# Fitting a nanobody to an anti-sigma factor antagonist

The surface this nanobody covers combines an exposed strand, the end of a helix and the loop that follows it. It belongs to an anti-sigma factor antagonist from Cyanophyceae.

Target: MDFKLRIRTAETPQGQKLAIVPLEGRFDAKAASEVRQLLQQVLDFGYHNLLIDMSAVTFMDSSGLGVLISALRKCRAAGGNLSLCCVPESVSLVLSLTSMEKVLTCFDDLETGIANFSTASSAR

Starting nanobody: QLQLVESGGGLVQAGGSLRLSCTASGSMGPAGWFRQGPGKEREFVAVILGDDGKTYYVDSVKGRFTISRDNAKNTLYLQMNSLKSEDTAVYYCAAQDDPDIIEIYWGKGTRVTVSS

Predicted complex (target, then binder):
């Protein structure tokens, strides 16, 4: 996992801060620790709305999925949300087989993900 | 681009106090303190947000530690009171400088040792 990629910010349609987190390469057990730390740092700095750009991801397994689900729960606990965009077919298959597409909202591209990003209920 | 230099670490007895400082080479956005104890992962301690000045703390330090900043001096502070042996760690300053790009700059750390 190369973390030289810059995490960019945008605003949701409601004017809330949104962090755009690009991932690349294999999102497996080896990468899971690094990505978990990265996402925790972003959350610690007050960004509770995350859009994960998966366009450069080549593979994901259950370790990677676990990191995304854990981050989603933390975002929702803070009144925000986590969504994916540009999900490659191999990752989409993992989401479908685990039924996680019902929990993780996926957008076709980055622009659509920003324009249609929706925060979870502020109650939780 | 942002350079951060911590100071103020040292040896202190349990129950004592210590004030850490972090001087930045330029303006800081959100800024905070993290720490890494012996054999542990680096953990969040406190953050002060740039836009509204709100502060957040890890539960274990609430009521004992206070984060503050002096924007005129580009300096971040951590006042640590009622220190405990579990507070022993290397303390790192971290800050963001660009509101449109999340790039977090880190200091080299300053060691705090709390003896009983």
């Amino acid at each position: 996992m190369d973390f030289k990629l810059r995490i960019r910010t945008a605003e949701t349609p409601q004017g809330q801060k949104l962090a755009i987190v690009p991932l690349e390469g294999r999102f497996d057990a080896k990468a899971a620790s690094e990505v978990r730390q990265l996402l925790q740092q972003v959350l610690d700095f007050g960004y509770h709305n995350l859009l994960i750009d998966m366009s450069a991801v080549t593979f994901m397994d259950s370790s990677g999925l676990g990191v995304l689900i854990s981050a989603l729960r933390k975002c929702r606990a803070a009144g925000g949300n986590l969504s994916l965009c540009c999900v490659p077919e191999s990752v989409s298959l993992v989401l479908s087989l685990t039924s996680m597409e019902k929990v993780l909202t996926c957008f076709d591209d980055l622009e659509t993900g920003i324009a249609n990003f929706s925060t979870a209920s502020s109650a939780r | 681009q942002l350079q951060l230099v911590e100071s103020g670490g040292g040896l202190v007895q349990a129950g004592g106090s210590l004030r850490l400082s972090c001087t930045a080479s330029g303006s800081m956005g959100p800024a905070g303190w993290f720490r890494q104890g012996p054999g542990k992962e680096r953990e969040f301690v406190a953050v002060i947000l740039g836009d509204d000045g709100k502060t957040y703390y890890v539960d274990s330090v609430k009521g004992r530690f206070t984060i503050s900043r002096d924007n005129a001096k580009n300096t971040l502070y951590l006042q640590m009171n009622s220190l405990k042996s579990e507070d022993t760690a290397v303390y790192y300053c971290a800050a963001q400088d660009d509101p449109d790009i999340i790039e977090i700059y880190w200091g080299k750390g300053t060691r705090v040792t709390v003896s009983s």

All structures and effects on binding here come from a prediction model, not from laboratory measurements. Numbering runs sequentially along each chain, without an antibody scheme.

At the outset, the nanobody's third binding loop, CDR3, pairs backbone to backbone with target I7 and T9, while binder P30, F34 and I104 rest against target F45. Each mutant is built on the baseline, the best design so far, and compared with it.

## A95S

What does a hydroxyl do at the base of CDR3?

Prediction: A95S is expected to be a weaker binder. Alanine only grazes target F45, and with serine the nanobody cannot be placed reliably, so contacts offer no explanation.

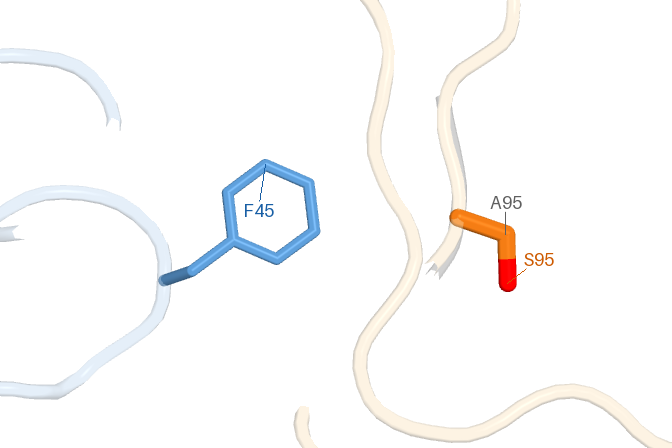
A95S near target F45, with the old side chain gray, the new one orange and target residues blue. Each close-up shows one of several predicted models, with close polar atoms joined by dashes; the text goes by what most predictions agree on, which may be fewer bonds.

## A94M

How does a longer side chain fare next door?

Prediction: A94M has a strongly negative predicted effect. This alanine also brushes target F45. Methionine may be too bulky, though the mutant's placement is too uncertain to tell.

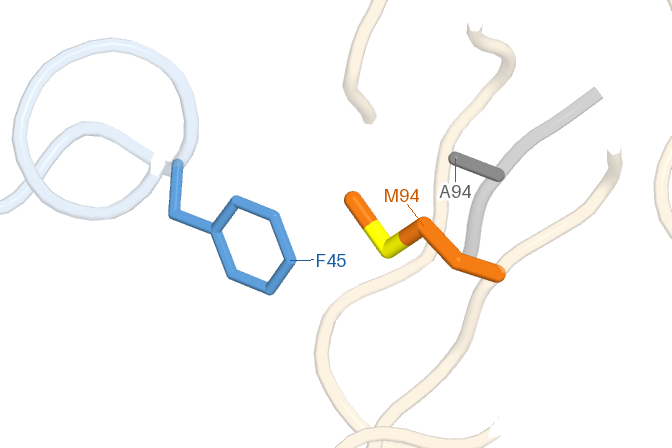
A94M beside target F45.

## Q96L

What if CDR3 trades an amide for a hydrocarbon?

Prediction: Q96L is expected to be a much stronger binder and becomes the baseline. Glutamine lies against target Y47 and hydrogen-bonds to it, whereas leucine settles on target F45. Covering that nonpolar ring is probably worth more than a hydrogen bond that water could also supply.

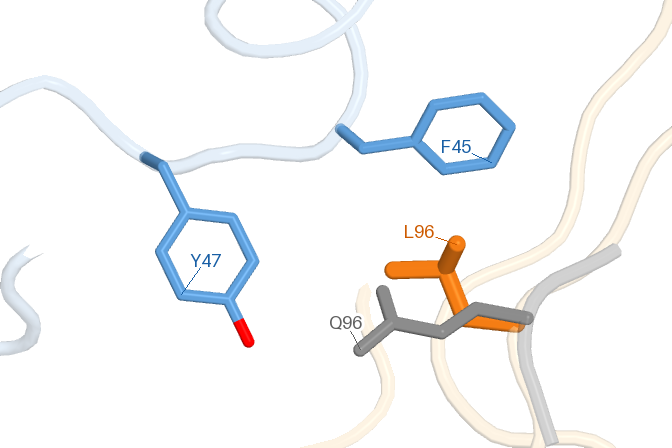
Q96L with target F45 and Y47.

## G50A

Does an added methyl matter in CDR2?

Prediction: The effect of G50A is negative. Neither residue keeps contact with the target. Glycine may allow a backbone shape that alanine resists.

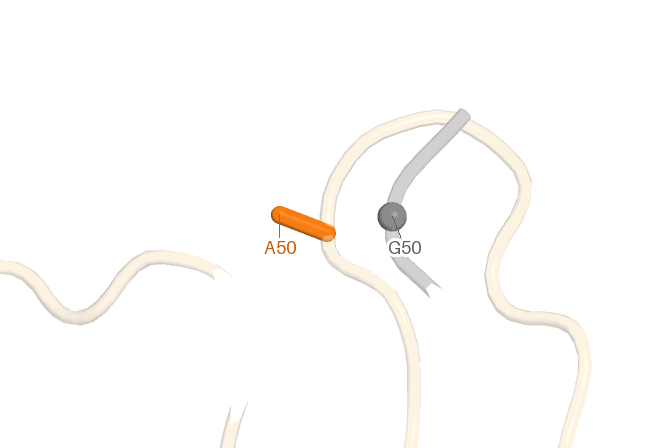
G50A, with no target residue close enough to draw.

## P30Y

What happens with an aromatic ring in CDR1?

Prediction: P30Y is expected to bind far more weakly. Proline sits against target F45, while the tyrosine mutant has no dependable binding position. The larger ring may not fit.

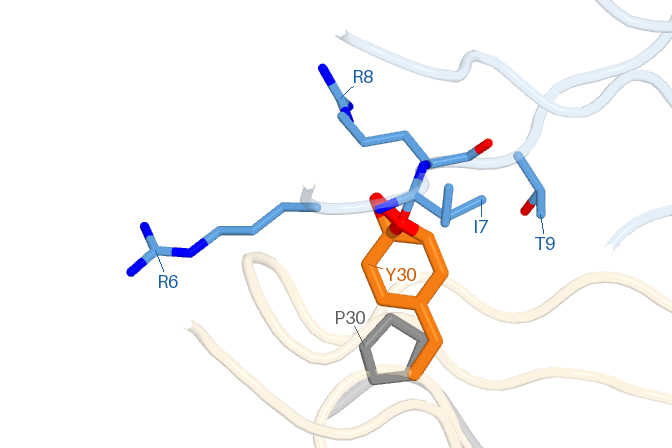
P30Y with target R6, I7, R8 and T9, the old binder overlaid on the new pose.

## D100Y

How does tyrosine compare with aspartate midway along CDR3?

Prediction: D100Y has a negative predicted effect. Backbone pairing with target T9 survives, but a further hydrogen bond to T9 disappears, which may account for the cost.

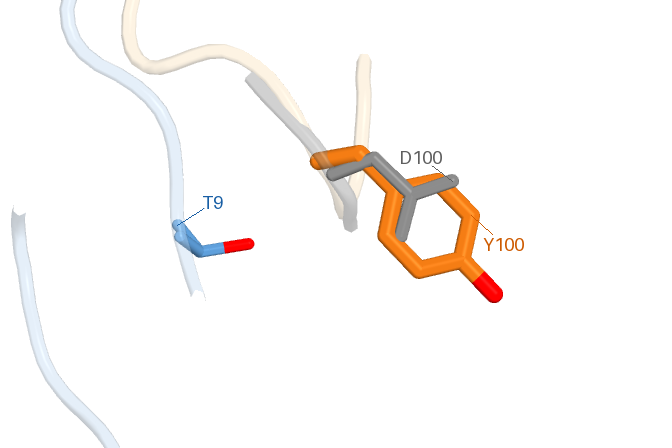
D100Y at target T9.

## L49R

What does a positive charge do in CDR2?

Prediction: Weaker binding is expected from L49R. Leucine rests on target G46, but arginine only skims F45 and G46. Elsewhere, binder E41 loses its salt bridge to target R36, D100 a hydrogen bond to target T9, and I101 its packing on target R6, suggesting a wider shift.

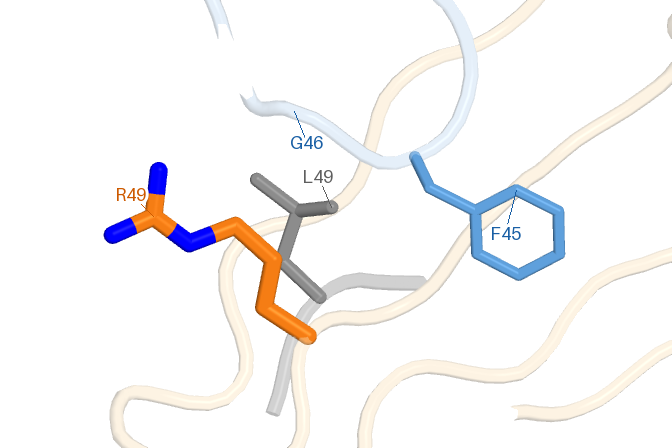
L49R near target F45 and G46.

## G50A and L96Q

What if the CDR2 alanine accompanies a return to glutamine?

Prediction: Together, G50A and L96Q are strongly negative. Position 50 still makes no steady contact, position 96 exchanges packing on target F45 for a hydrogen bond to Y47, and binder E41 loses its salt bridge. G50A alone costs less, which points to the leucine's value.

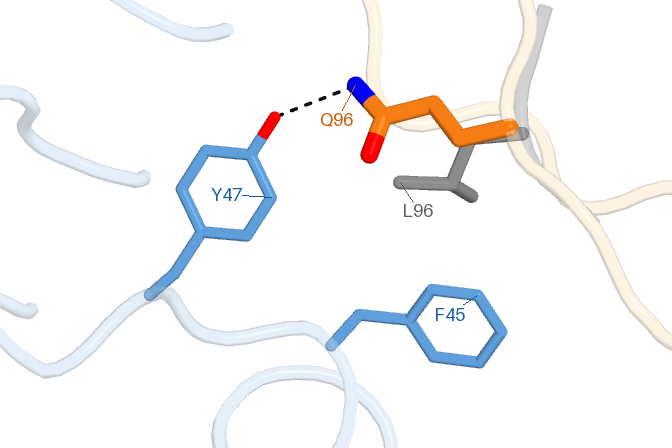
L96Q with target F45 and Y47.

## L49F and A95V

How do larger nonpolar residues fare near the target's helix end?

Prediction: L49F with A95V is expected to be a much weaker binder. The original leucine meets target G46 and the alanine grazes F45. The mutant cannot be positioned with confidence, and neither swap can be singled out.

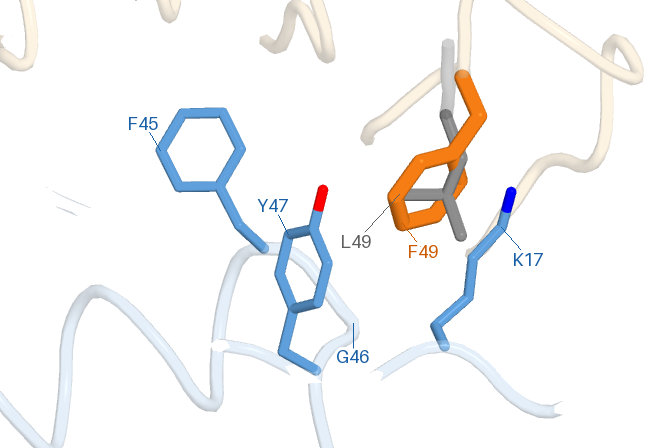
L49F with target K17, F45, G46 and Y47, the old binder overlaid on the new pose.

## D100T

What about a small, neutral replacement for aspartate?

Prediction: The effect of D100T is negative. Threonine keeps the same hydrogen bonds to target T9, so the contacts leave this result unexplained.

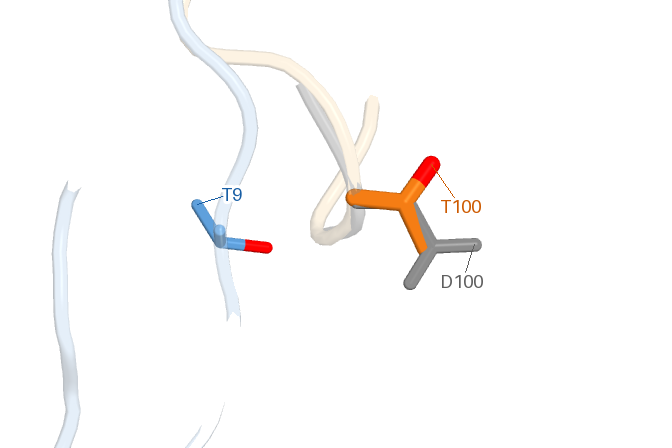
D100T at target T9.

## G29F and P30N

What comes of placing a ring and an amide in CDR1?

Prediction: G29F with P30N is expected to be a stronger binder, and both swaps join the baseline. F29 lightly touches target K17 and Y47, where glycine had no steady contact. N30 replaces proline's packing with a hydrogen bond to the backbone of target F45.

Binder Y56 also gains contact with target H48, and L96 with target Y47, although binder E41 loses its salt bridge. The credit belongs to the pair.

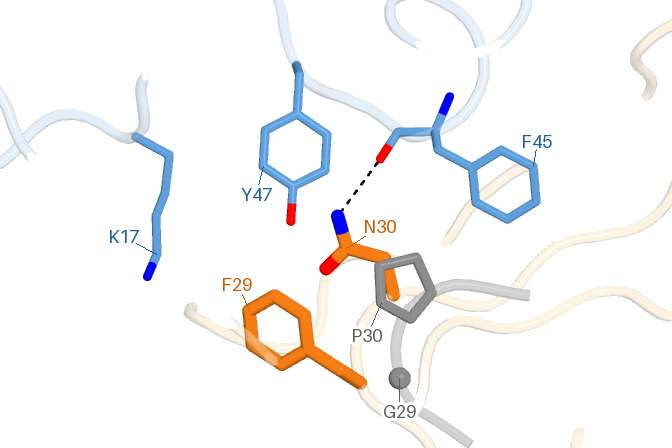
G29F and P30N with target K17, F45 and Y47.

## L49Q and I102L

What if CDR2 gains an amide while a CDR3 side chain changes its branching?

Prediction: L49Q with I102L has a strongly negative predicted effect. Position 49 goes from brushing target F45 and G46 to hydrogen-bonding with K17. L102 keeps its contacts with target I7 and Y47 and reaches V42, but leaves L5 and T9. Binder D100 also loses a hydrogen bond to T9. Either swap could be responsible.

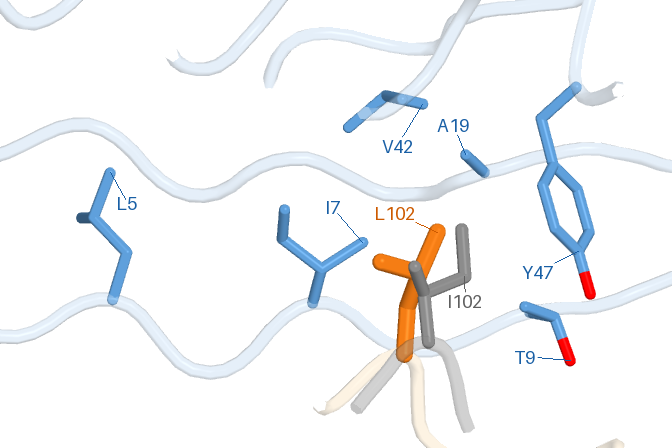
I102L among target L5, I7, T9, A19, V42 and Y47.

## I102M and I104L

How do other nonpolar shapes compare with these CDR3 isoleucines?

Prediction: Much weaker binding is expected from I102M with I104L. M102 gains target V42 and F45 but loses T9, and L104 keeps target Q41 and F45 but loses L5. Binder N30 gains packing on F45, while Y56 leaves target H48. Shape may matter as well as greasiness, though the swaps' effects cannot be separated.

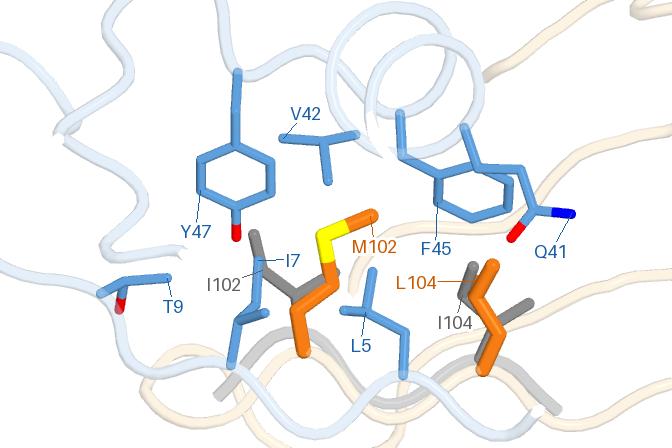
I102M and I104L among target L5, I7, T9, Q41, V42, F45 and Y47.

## I102T

What does a smaller, polar residue do at position 102?

Prediction: I102T is expected to bind about as well, and the baseline keeps isoleucine. Threonine merely grazes target L5, giving up the contacts with I7, T9 and Y47. Binder P99 moves its hydrogen bond from target T9 to Y47, while D100 meets target R8 and bonds differently to T9. This rearrangement may compensate.

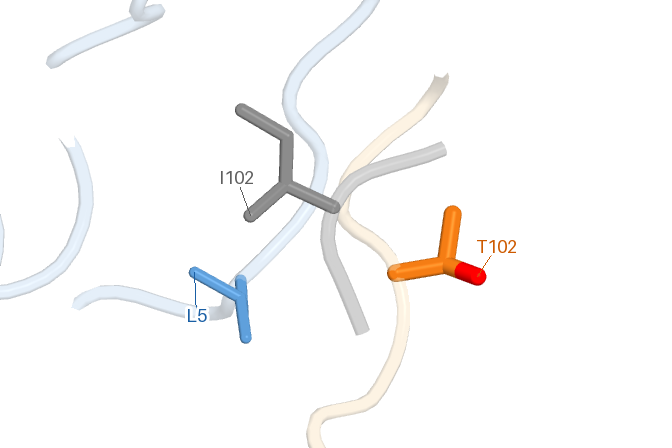
I102T near target L5, the old binder overlaid on the new pose.

## Y56F

Does the hydroxyl just past CDR2 matter?

Prediction: Y56F is roughly neutral, so tyrosine stays. Both rings lie against target H48, suggesting that the hydroxyl adds little.

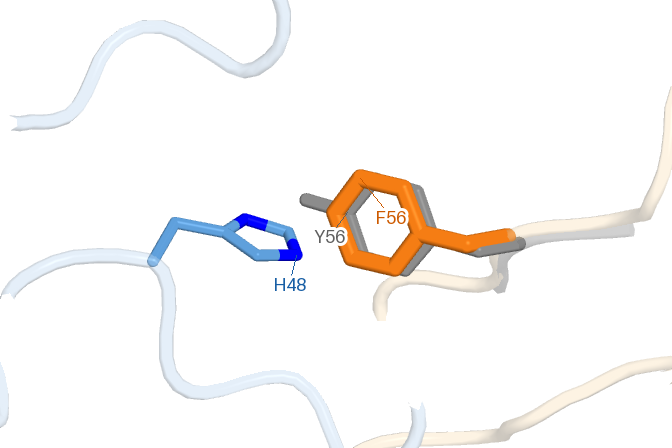
Y56F beside target H48.

## I101Y

How does an aromatic residue fare alongside the target's strand?

Prediction: The effect of I101Y is positive, and it enters the baseline. Isoleucine only skims target R6, I7 and T9, whereas tyrosine packs against R6 and R8. A broad ring plausibly suits arginines, with their long stems and flat, charged ends.

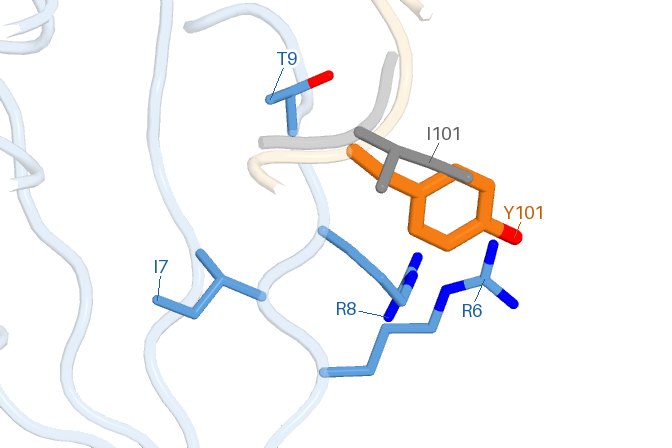
I101Y with target R6, I7, R8 and T9.

## N30D

What if the CDR1 amide becomes an acid?

Prediction: N30D is expected to be a far weaker binder. Aspartate touches target F45 but loses the hydrogen bond to its backbone, probably because it lacks asparagine's donor group. Binder Y56 and L96 also lose their packing on target H48 and Y47, respectively.

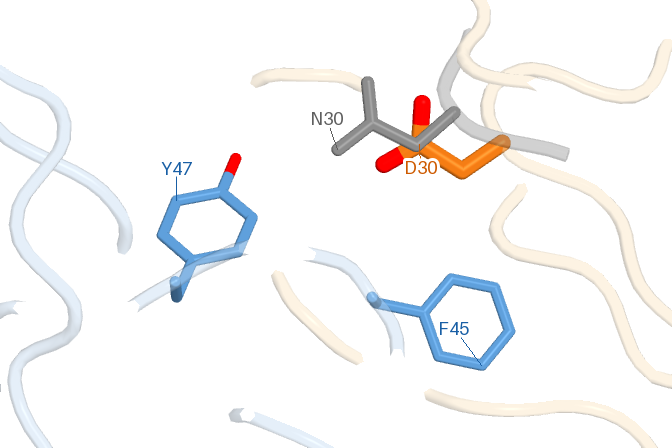
N30D with target F45 and Y47.

## I104Q

What does an amide do against the target's helix?

Prediction: I104Q has a strongly negative predicted effect. Glutamine keeps the packing on target Q41 and F45 and adds a hydrogen bond to Q41, while binder W106 gains contact with F45. These contacts do not explain the drop, but stripping water from an amide beside a nonpolar ring may be costly.

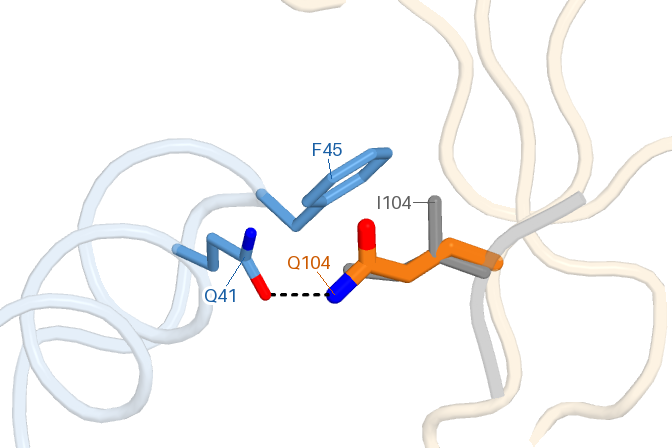
I104Q with target Q41 and F45.

## D100Y on the current baseline

How does this swap behave with F29, N30 and Y101 in place?

Prediction: D100Y now leaves expected binding about unchanged, and aspartate stays. This time tyrosine preserves the hydrogen bonds to target T9. So did the less favorable threonine on the earlier baseline, so those bonds cannot be the whole story.

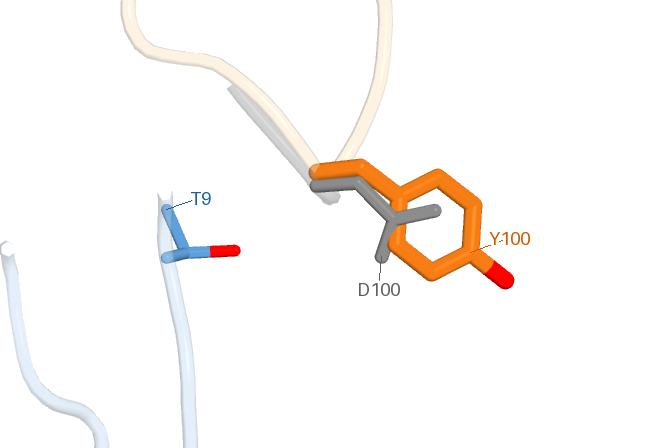
D100Y at target T9.

## What this target wants from a binder

The best design carries G29F, P30N, Q96L and I101Y. Its interface is confidently modelled, and it is expected to be a much stronger binder than the start.

Final nanobody: QLQLVESGGGLVQAGGSLRLSCTASGSMFNAGWFRQGPGKEREFVAVILGDDGKTYYVDSVKGRFTISRDNAKNTLYLQMNSLKSEDTAVYYCAALDDPDYIEIYWGKGTRVTVSS

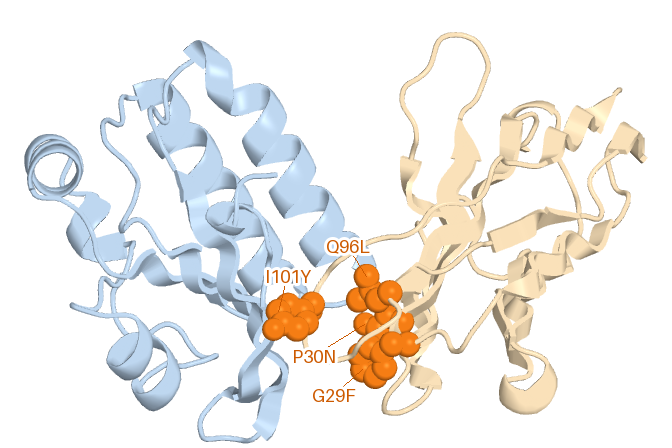
The final complex, with the target pale blue, the binder pale orange and side chains changed from the start as orange spheres.

The predictions favor a nonpolar cradle around target F45, formed by binder F34, V47, A94, L96 and I104. Glutamine at 96 or 104 fares much worse despite making a hydrogen bond. At the rim, they favor asparagine at 30, adopted together with F29, as a neutral partner for the backbone of F45.

Along the strand, binder D100 and I102 pair with the backbones of target T9 and I7, although threonine at 102 is tolerated with rearranged contacts. Aromatic rings suit position 101, against target R6 and R8, and position 56, against target H48.

On the binder, the predictions argue against methionine at 94, serine at 95, tyrosine or aspartate at 30, arginine at 49 and alanine at 50. Neither replacement for D100 brings a gain, and the cost of tyrosine there depends on the rest of the design.